# Reading a minibinder interface on a Nocardioides SRPBCC protein

A tryptophan on a strand, with an arginine next to it, is the landmark of this site on an SRPBCC family protein from Nocardioides. The binder is a 75-residue miniprotein with three helices.

Target sequence: MEMPHTPEQAFTYLVDPRNRPEWQSSLLSVDVPDDEEPHLGQAWTELTVVGVRPSLVVTELVPYRTWAEVGTWRGVRASLRLRFTAMSGGCRVTAEGEVSGSGLYAVAAGSSGLLAKRAIAADLRTAGHRIAARLEGPPNE

Starting binder: MTREERIARRRALVDEYFRLILERYRRENGDDVDEEDVRAVRQLVALLRVQVLPFLPDVSEELEREMRELIEELR

This is the structural model for those sequences.
Amino acid sequence: MEMPHTPEQAFTYLVDPRNRPEWQSSLLSVDVPDDEEPHLGQAWTELTVVGVRPSLVVTELVPYRTWAEVGTWRGVRASLRLRFTAMSGGCRVTAEGEVSGSGLYAVAAGSSGLLAKRAIAADLRTAGHRIAARLEGPPNE
Amino acid sequence: MTREERIARRRALVDEYFRLILERYRRENGDDVDEEDVRAVRQLVALLRVQVLPFLPDVSEELEREMRELIEELR
């Protein structure tokens, strides 16, 4: 996914869990301390539009280059890694993810992972628009 | 094919796949099936139906093919 924003702009917006409901269509809210800056090992919970409440933790954070998280909910575990590559006119954001589970969740995780991966690509497009809106809104105030 | 018809078809594939998974799991595990886990898996299906399928318009044919392949493996 390519954006007309620097790696710093994209990274700063995407890795902050407080911004996540703005761009991830599945989320109603996040429960994270409002005074925490993003950091390795940061943990929070999310509330989805259907009541699924995963727990998340940051597993990798290399400023402006790489960010990763692992989410768990009941017997499901999902990982997501974002890589930020500078390019002419902006940034390429690459998403990699896996979903796995135990027992009944193991079989369900395969299909959920494929669908979730495609939804993440669409959500990143939304994030690009949200970043653009933030950059434009304040200047007239 | 309309957007509504594509969404309905994709929902039907997801519903059929999870129905077959649940049937297979119950057959293999009998009375050891945890009904809370069954409810949780249905909640995951609801999540897919509400938040994922409507936002995958162009890539859905490839995904539908993959889902049909998974369904055939379960039958």

The tryptophan is W73 and its neighbour is R74. The target also offers a loop carrying V49, V50 and V52, and a largely nonpolar helical stretch from L104 to R118. At the start, binder helix 2 lies against W73, Y105 and the valine loop, helix 1 meets L104, V107 and S111, and helix 3 reaches L115.

All structures here are computed, and every verdict on binding comes from a predicted score for the interface, with nothing measured. Each variant is made from the template, the best design so far, and its edits are carried forward only if it is superior.

## 1. E66D

E66D is inferior by the score. In helix 3 of the binder, E66 only grazes target L114. Aspartate keeps the charge on a shorter side chain, yet the variant cannot be placed reliably on the target. So faint a contact does not explain the result.

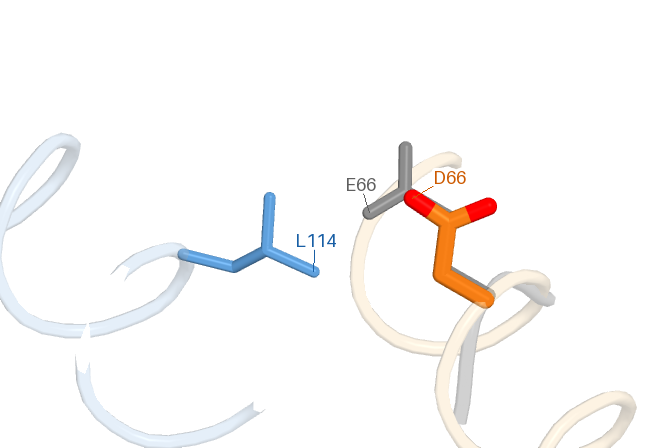
E66D near target L114, with the variant laid onto the template's pose, the old side chain gray, the new one orange and the target blue. Throughout, dashed lines are the polar contacts of just the one model drawn; the text goes by what most predictions agree on, which may be fewer bonds.

## 2. V38A+A40L

The score ranks V38A+A40L as inferior. Both edits lie in helix 2, where V38 brushes target L104 and A40 rests against target W73, R74 and Y105. No dependable pose emerges. Leucine may fit poorly where alanine sat, but the two edits cannot be separated.

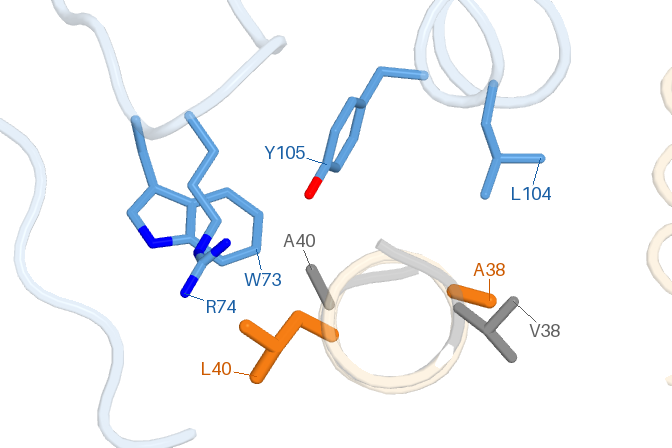
A40L and V38A with target W73, R74, L104 and Y105.

## 3. V41W+V59D

V41W+V59D also comes out inferior. Binder V41, in helix 2, nestles against target L104 and Y105, while V59, in a loop, hardly reaches target R118. The variant's placement is uncertain. A bulky indole could crowd a space that suits valine, although the new charge at 59 arrives with it.

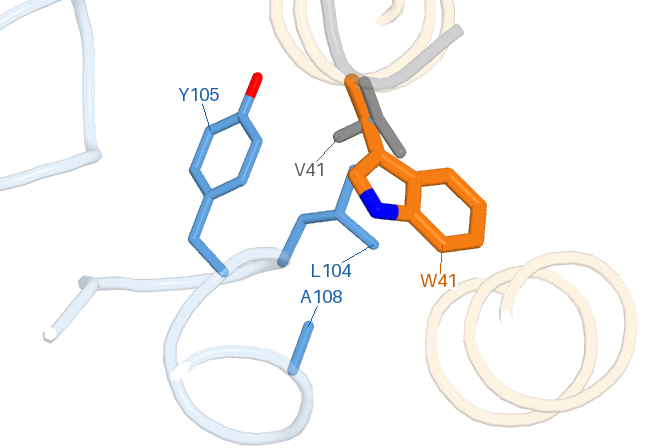
V41W with target L104, Y105 and A108.

## 4. F18L+I21Y+D37N+L70P

By the score, F18L+I21Y+D37N+L70P is inferior. In binder helix 1, F18 skims target S112 and I21 leans on target V107; in helix 2, D37 hydrogen-bonds to target Y105. L70 has no lasting contact, but proline there could disrupt helix 3. Without a trustworthy pose, the cause stays open.

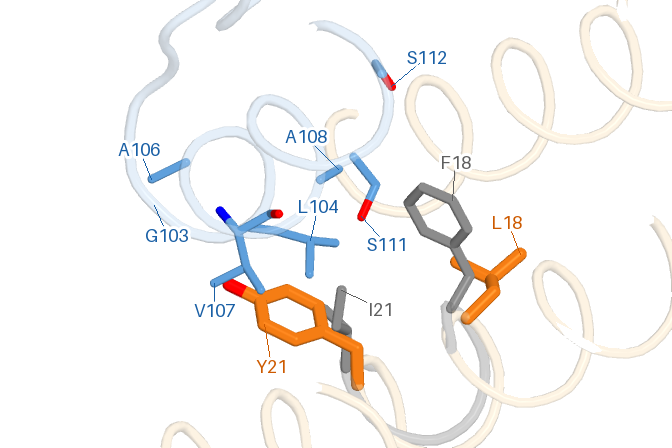
I21Y and F18L, laid onto the template's pose, with target G103, L104, A106, V107, A108, S111 and S112.

## 5. R10Y+L44F+L47A+L48F

R10Y+L44F+L47A+L48F is far superior by the score and becomes the template. In binder helix 2, L44 only brushed target W73, V76 and Y105, whereas F44 sits firmly against V50, W73 and A108. Binder L48 met target L115 alone, and F48 covers S111 and S112 as well. A47 keeps the leucine's contact with target V50, and Y10, in helix 1, adds light touches to target S111, L114 and L115.

The pose shifts. Binder Y17 and F18 settle on target V107 and I21 reaches A106, while Q43 gives up its contacts with target V50, V52 and W73. The two phenyl rings plausibly fill the space between the target's loop and helix better than leucines do, but this variant tests all four edits together.

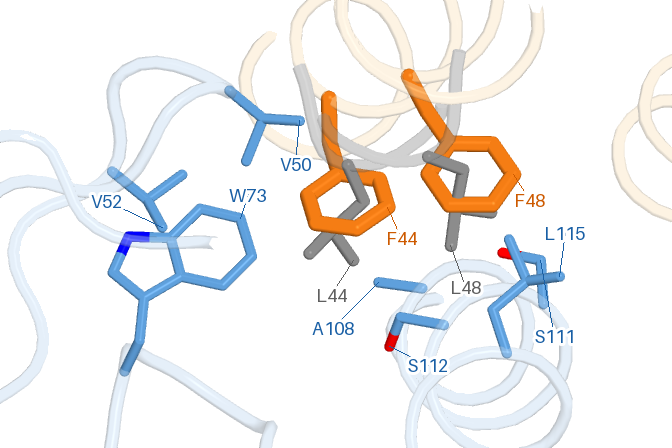
L44F and L48F with target V50, V52, W73, A108, S111, S112 and L115.

## 6. Y25F+F48V+L56Q+S60E

Against the new template, Y25F+F48V+L56Q+S60E is inferior. Binder V48 only grazes the target where F48 lay firmly on S111, S112 and L115. Q56 drops the loop's contact with target L115, E60 loses a faint one with R118, and the salt bridge from binder E66 to R118 disappears. F25 keeps target L104 and adds G103. Thinner nonpolar cover around L115 is a reasonable, unproven explanation.

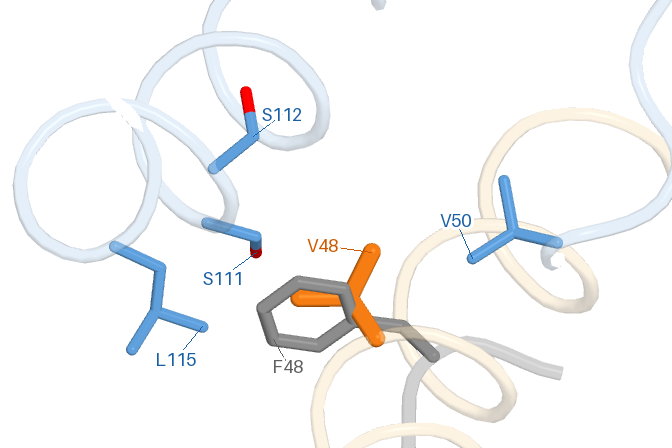
F48V with target V50, S111, S112 and L115.

## 7. F44L

F44L alone is far inferior by the score. Leucine still meets target V50 and W73 but no longer reaches A108, and binder V41 loses target V107. New contacts from binder Y17, V45 and M67 do not compensate. This single edit isolates the value of F44, whose ring appears to bridge the target's loop, strand and helix in a way leucine cannot.

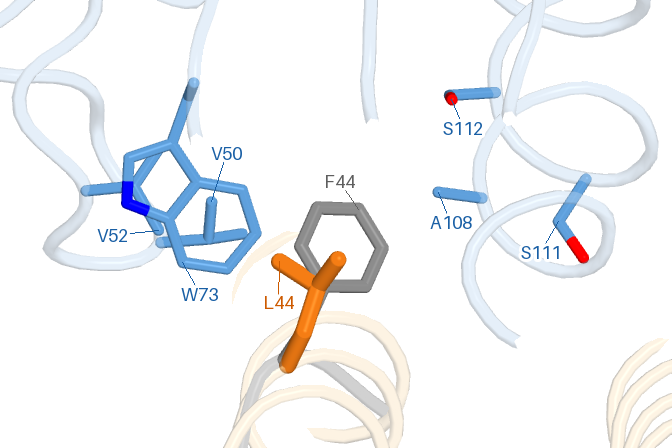
F44L with target V50, V52, W73, A108, S111 and S112.

## 8. Y17H+V41F

The score puts Y17H+V41F far below the template. Binder Y17 lies on target A106 and V107, and V41 is tucked among target L104, Y105 and V107. The prediction finds no settled arrangement for the variant. Histidine offers less nonpolar surface and phenylalanine needs more room, so either could be responsible.

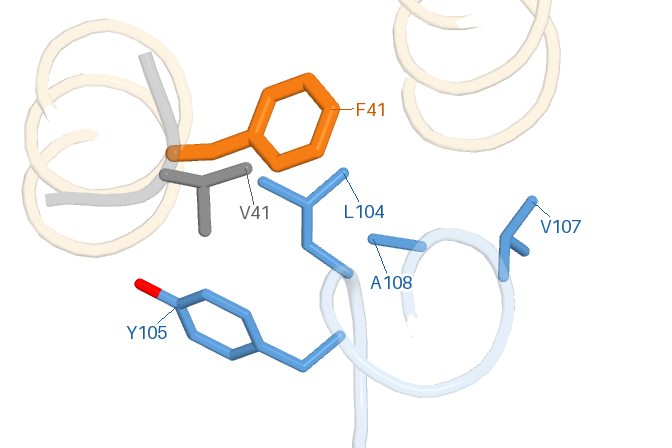
V41F with target L104, Y105, V107 and A108.

## 9. Y17I+D37E+Q51N+S60G

Y17I+D37E+Q51N+S60G proves far inferior. Binder I17 keeps target V107 but loses A106, and the longer E37 touches target Y105 without the aspartate's hydrogen bond. G60 loses a faint contact with target R118, while binder L22 and V41 let go of L104 and V107 respectively. N51 gains a hydrogen bond to the backbone of target V49, and a few other contacts appear, but these seem a poor trade for the hold on the target helix's near end.

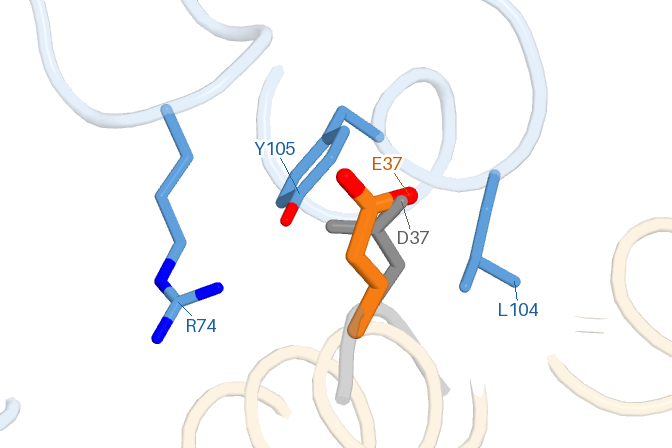
D37E with target R74, L104 and Y105.

## 10. E36Y+A40F+V41F+V52E

E36Y+A40F+V41F+V52E is far inferior too. Tyrosine removes the charge behind binder E36's salt bridge to target R74. Phenylalanines replace A40, beside target W73, and V41, beside L104, while E52 brings a charge near target V49, V50 and L115. No credible pose results. All three variants with an aromatic residue at 41 lose their pose, which suggests limited room, though each carries other edits.

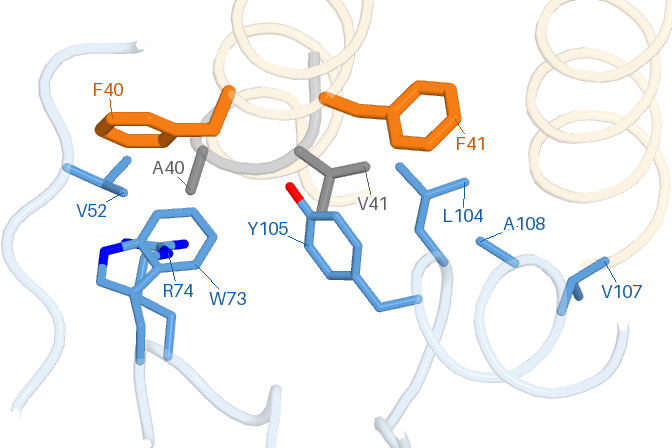
A40F and V41F with target V52, W73, R74, L104, Y105, V107 and A108.

## 11. Y10I+I21R+F44I+L63Y

For Y10I+I21R+F44I+L63Y, the score is inferior. Binder I44 touches target V52 and W73 but gives up V50 and A108. R21 retains only target V107, losing L104 and A106, and I10 has no persistent contact. In helix 3, Y63 keeps the leucine's contacts and adds a hydrogen bond to the backbone of target S111. The loss of A108 echoes F44L, but the blame may be shared.

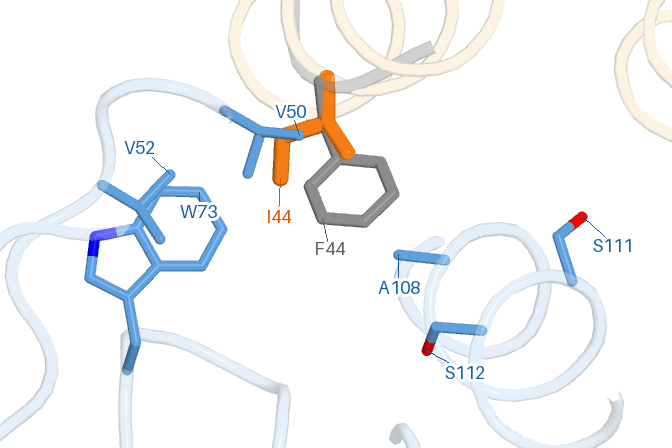
F44I with target V50, V52, W73, A108, S111 and S112.

## 12. L22K

L22K is far inferior by the score. In binder helix 1, L22 rests on target L104, whereas lysine finds no stable partner. Its neighbours rearrange: binder F18 moves from target V107 to L104, and I21 loses A106 and V107. New hydrogen bonds from binder Y10 and Y17 do not make up the difference. The leucine probably helps seat this helix on the target's nonpolar surface.

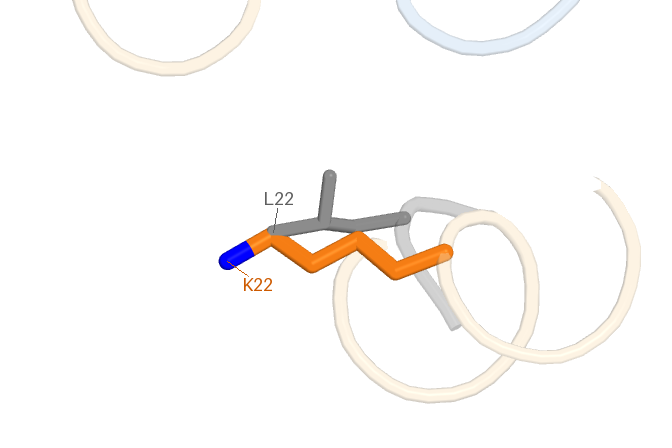
L22K, with the old binder laid onto the new pose and no target residue close enough to draw.

## 13. F18E+F44L+F48L+L53M

With F18E+F44L+F48L+L53M, the result is far inferior. Glutamate replaces the binder ring lying on target V107, both helix 2 phenylalanines revert to leucine, and M53 replaces a residue that scarcely meets target L115. The pose becomes unreliable. F44L is costly by itself, so this variant says little about the other edits.

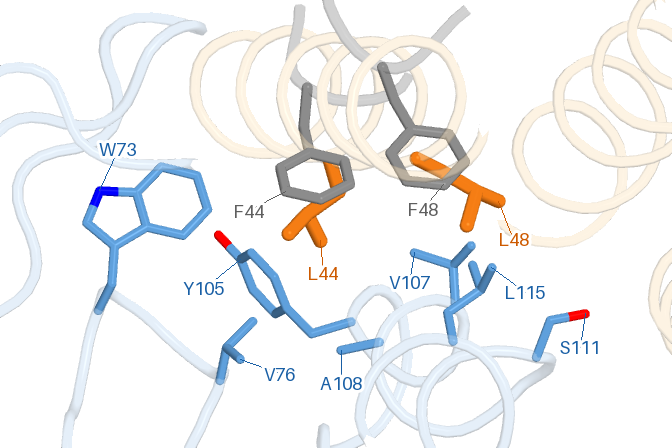
F44L and F48L with target W73, V76, Y105, V107, A108, S111 and L115.

## 14. A40Y

A40Y is about level with the template by the score and is not kept. Binder A40 touches target W73 and R74; tyrosine loses W73 but lies along R74 and hydrogen-bonds to it. The exchange appears even. Position 40 can therefore hold a large side chain, so bulk alone is a doubtful explanation for the earlier results with A40L and A40F.

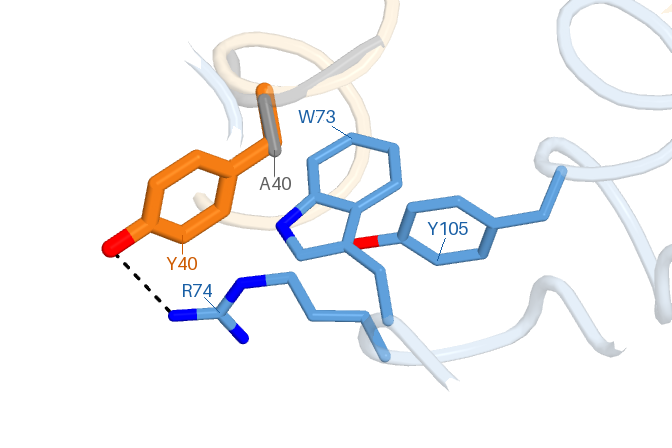
A40Y with target W73, R74 and Y105.

## 15. E36D+V59D

E36D+V59D is superior by the score and takes over as the template. In binder helix 2, D36 keeps the salt bridge to target R74 with a shorter, less flexible side chain. Loop position 59 has no regular target contact before or after. Binder I21 loses target A106 and A40 loses W73, so the contacts do not account for the gain, and neither edit can be credited alone.

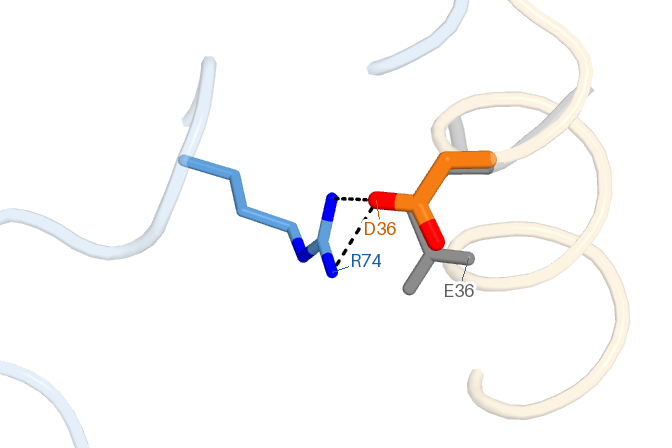
E36D with target R74.

## 16. E62Q

E62Q leaves the score essentially unchanged, and the template stays. In binder helix 3, E62 forms a salt bridge with target R118, which neutral glutamine only brushes. The bridge seems to contribute little, perhaps because water competes for charges at the edge of an interface.

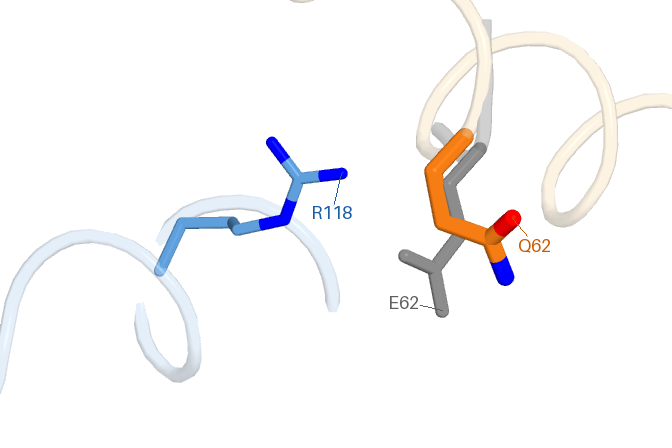
E62Q with target R118.

## 17. D36E+F44L

D36E+F44L ranks as far inferior. Binder E36 still pairs with target R74, but L44 again misses A108. Binder Y17 loses target A106, including a backbone hydrogen bond, and V41 loses V107, while Q51 gains V49. The resemblance to F44L alone points to the missing ring as the likely main cause.

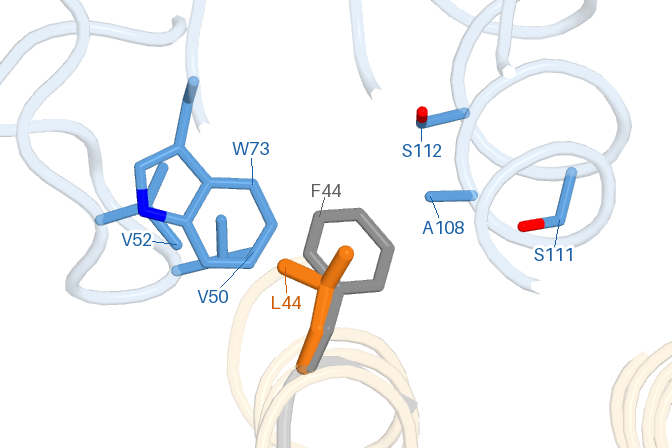
F44L with target V50, V52, W73, A108, S111 and S112.

## 18. I21K

By the score, I21K is superior, and it becomes the template. In binder helix 1, lysine lies against target L104 and V107 just as isoleucine did, presumably using its hydrocarbon stem while the charged tip stays in water. Binder F18 gains target L104, Y25 gains G103 and A40 regains W73, suggesting a better seating overall. Charge alone may not be the reason, since arginine here lost L104 in a variant with other edits.

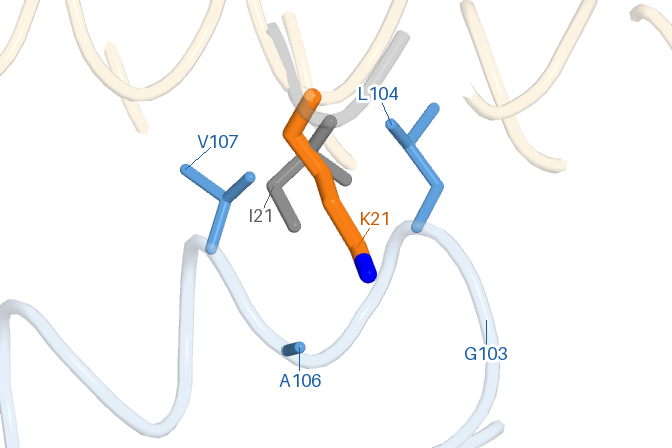
I21K with target G103, L104, A106 and V107.

## 19. P57F

P57F is inferior by the score and is dropped. Binder P57, in the loop before helix 3, lightly touches target L115, whereas phenylalanine makes no sustained contact. A new salt bridge from binder E66 to target K117 does not offset the change. Proline may help shape the loop, but the contacts leave this unresolved.

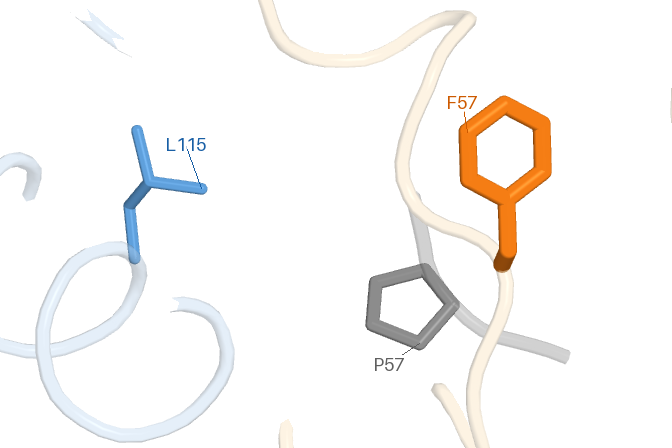
P57F with target L115.

## What this target wants from a binder

The best design is the template from variant 18, carrying R10Y+I21K+E36D+L44F+L47A+L48F+V59D. It is far superior to the start by the score, and its interface is predicted with confidence.

Final binder: MTREERIARYRALVDEYFRLKLERYRRENGDDVDEDDVRAVRQFVAAFRVQVLPFLPDDSEELEREMRELIEELR

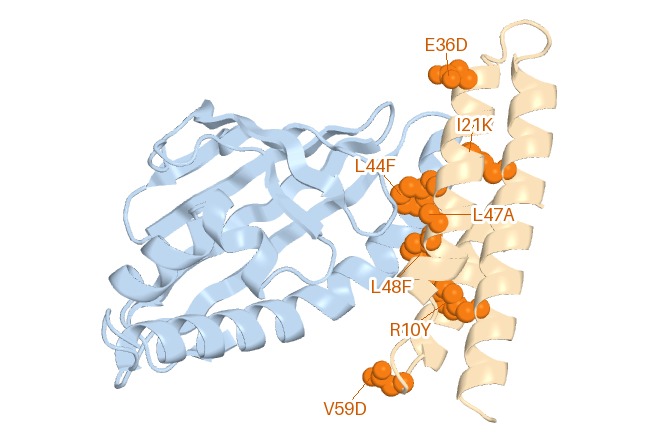
The final complex, with the target pale blue, the binder pale orange and side chains that differ from the start shown as orange spheres.

The predictions favor a nonpolar centre on binder helix 2. The clearest preference is for phenylalanine at 44, spanning target V50, W73 and A108. Phenylalanine at 48, over target S111, S112 and L115, and compact valine at 41, among L104, Y105 and V107, are also favored, though neither is tested alone.

On binder helix 1, they favor leucine at 22 against target L104 and lysine at 21 lying along L104 and V107, with aromatic residues at 17, 18 and 25 completing that patch. At the rim, the best design uses aspartates at 36 and 37 to pair with target R74, and D37 also hydrogen-bonds to Y105. On helix 3, binder L63 covers target L114, L115 and R118. Alanine and tyrosine serve about equally at 40, as do glutamate and glutamine at 62.

The predictions argue against leucine at 44, lysine at 22 and phenylalanine at 57, and more tentatively against aromatic bulk at 41 or a smaller residue at 48. In these models, extra hydrogen bonds at the edges do not repay lost nonpolar contact at the centre.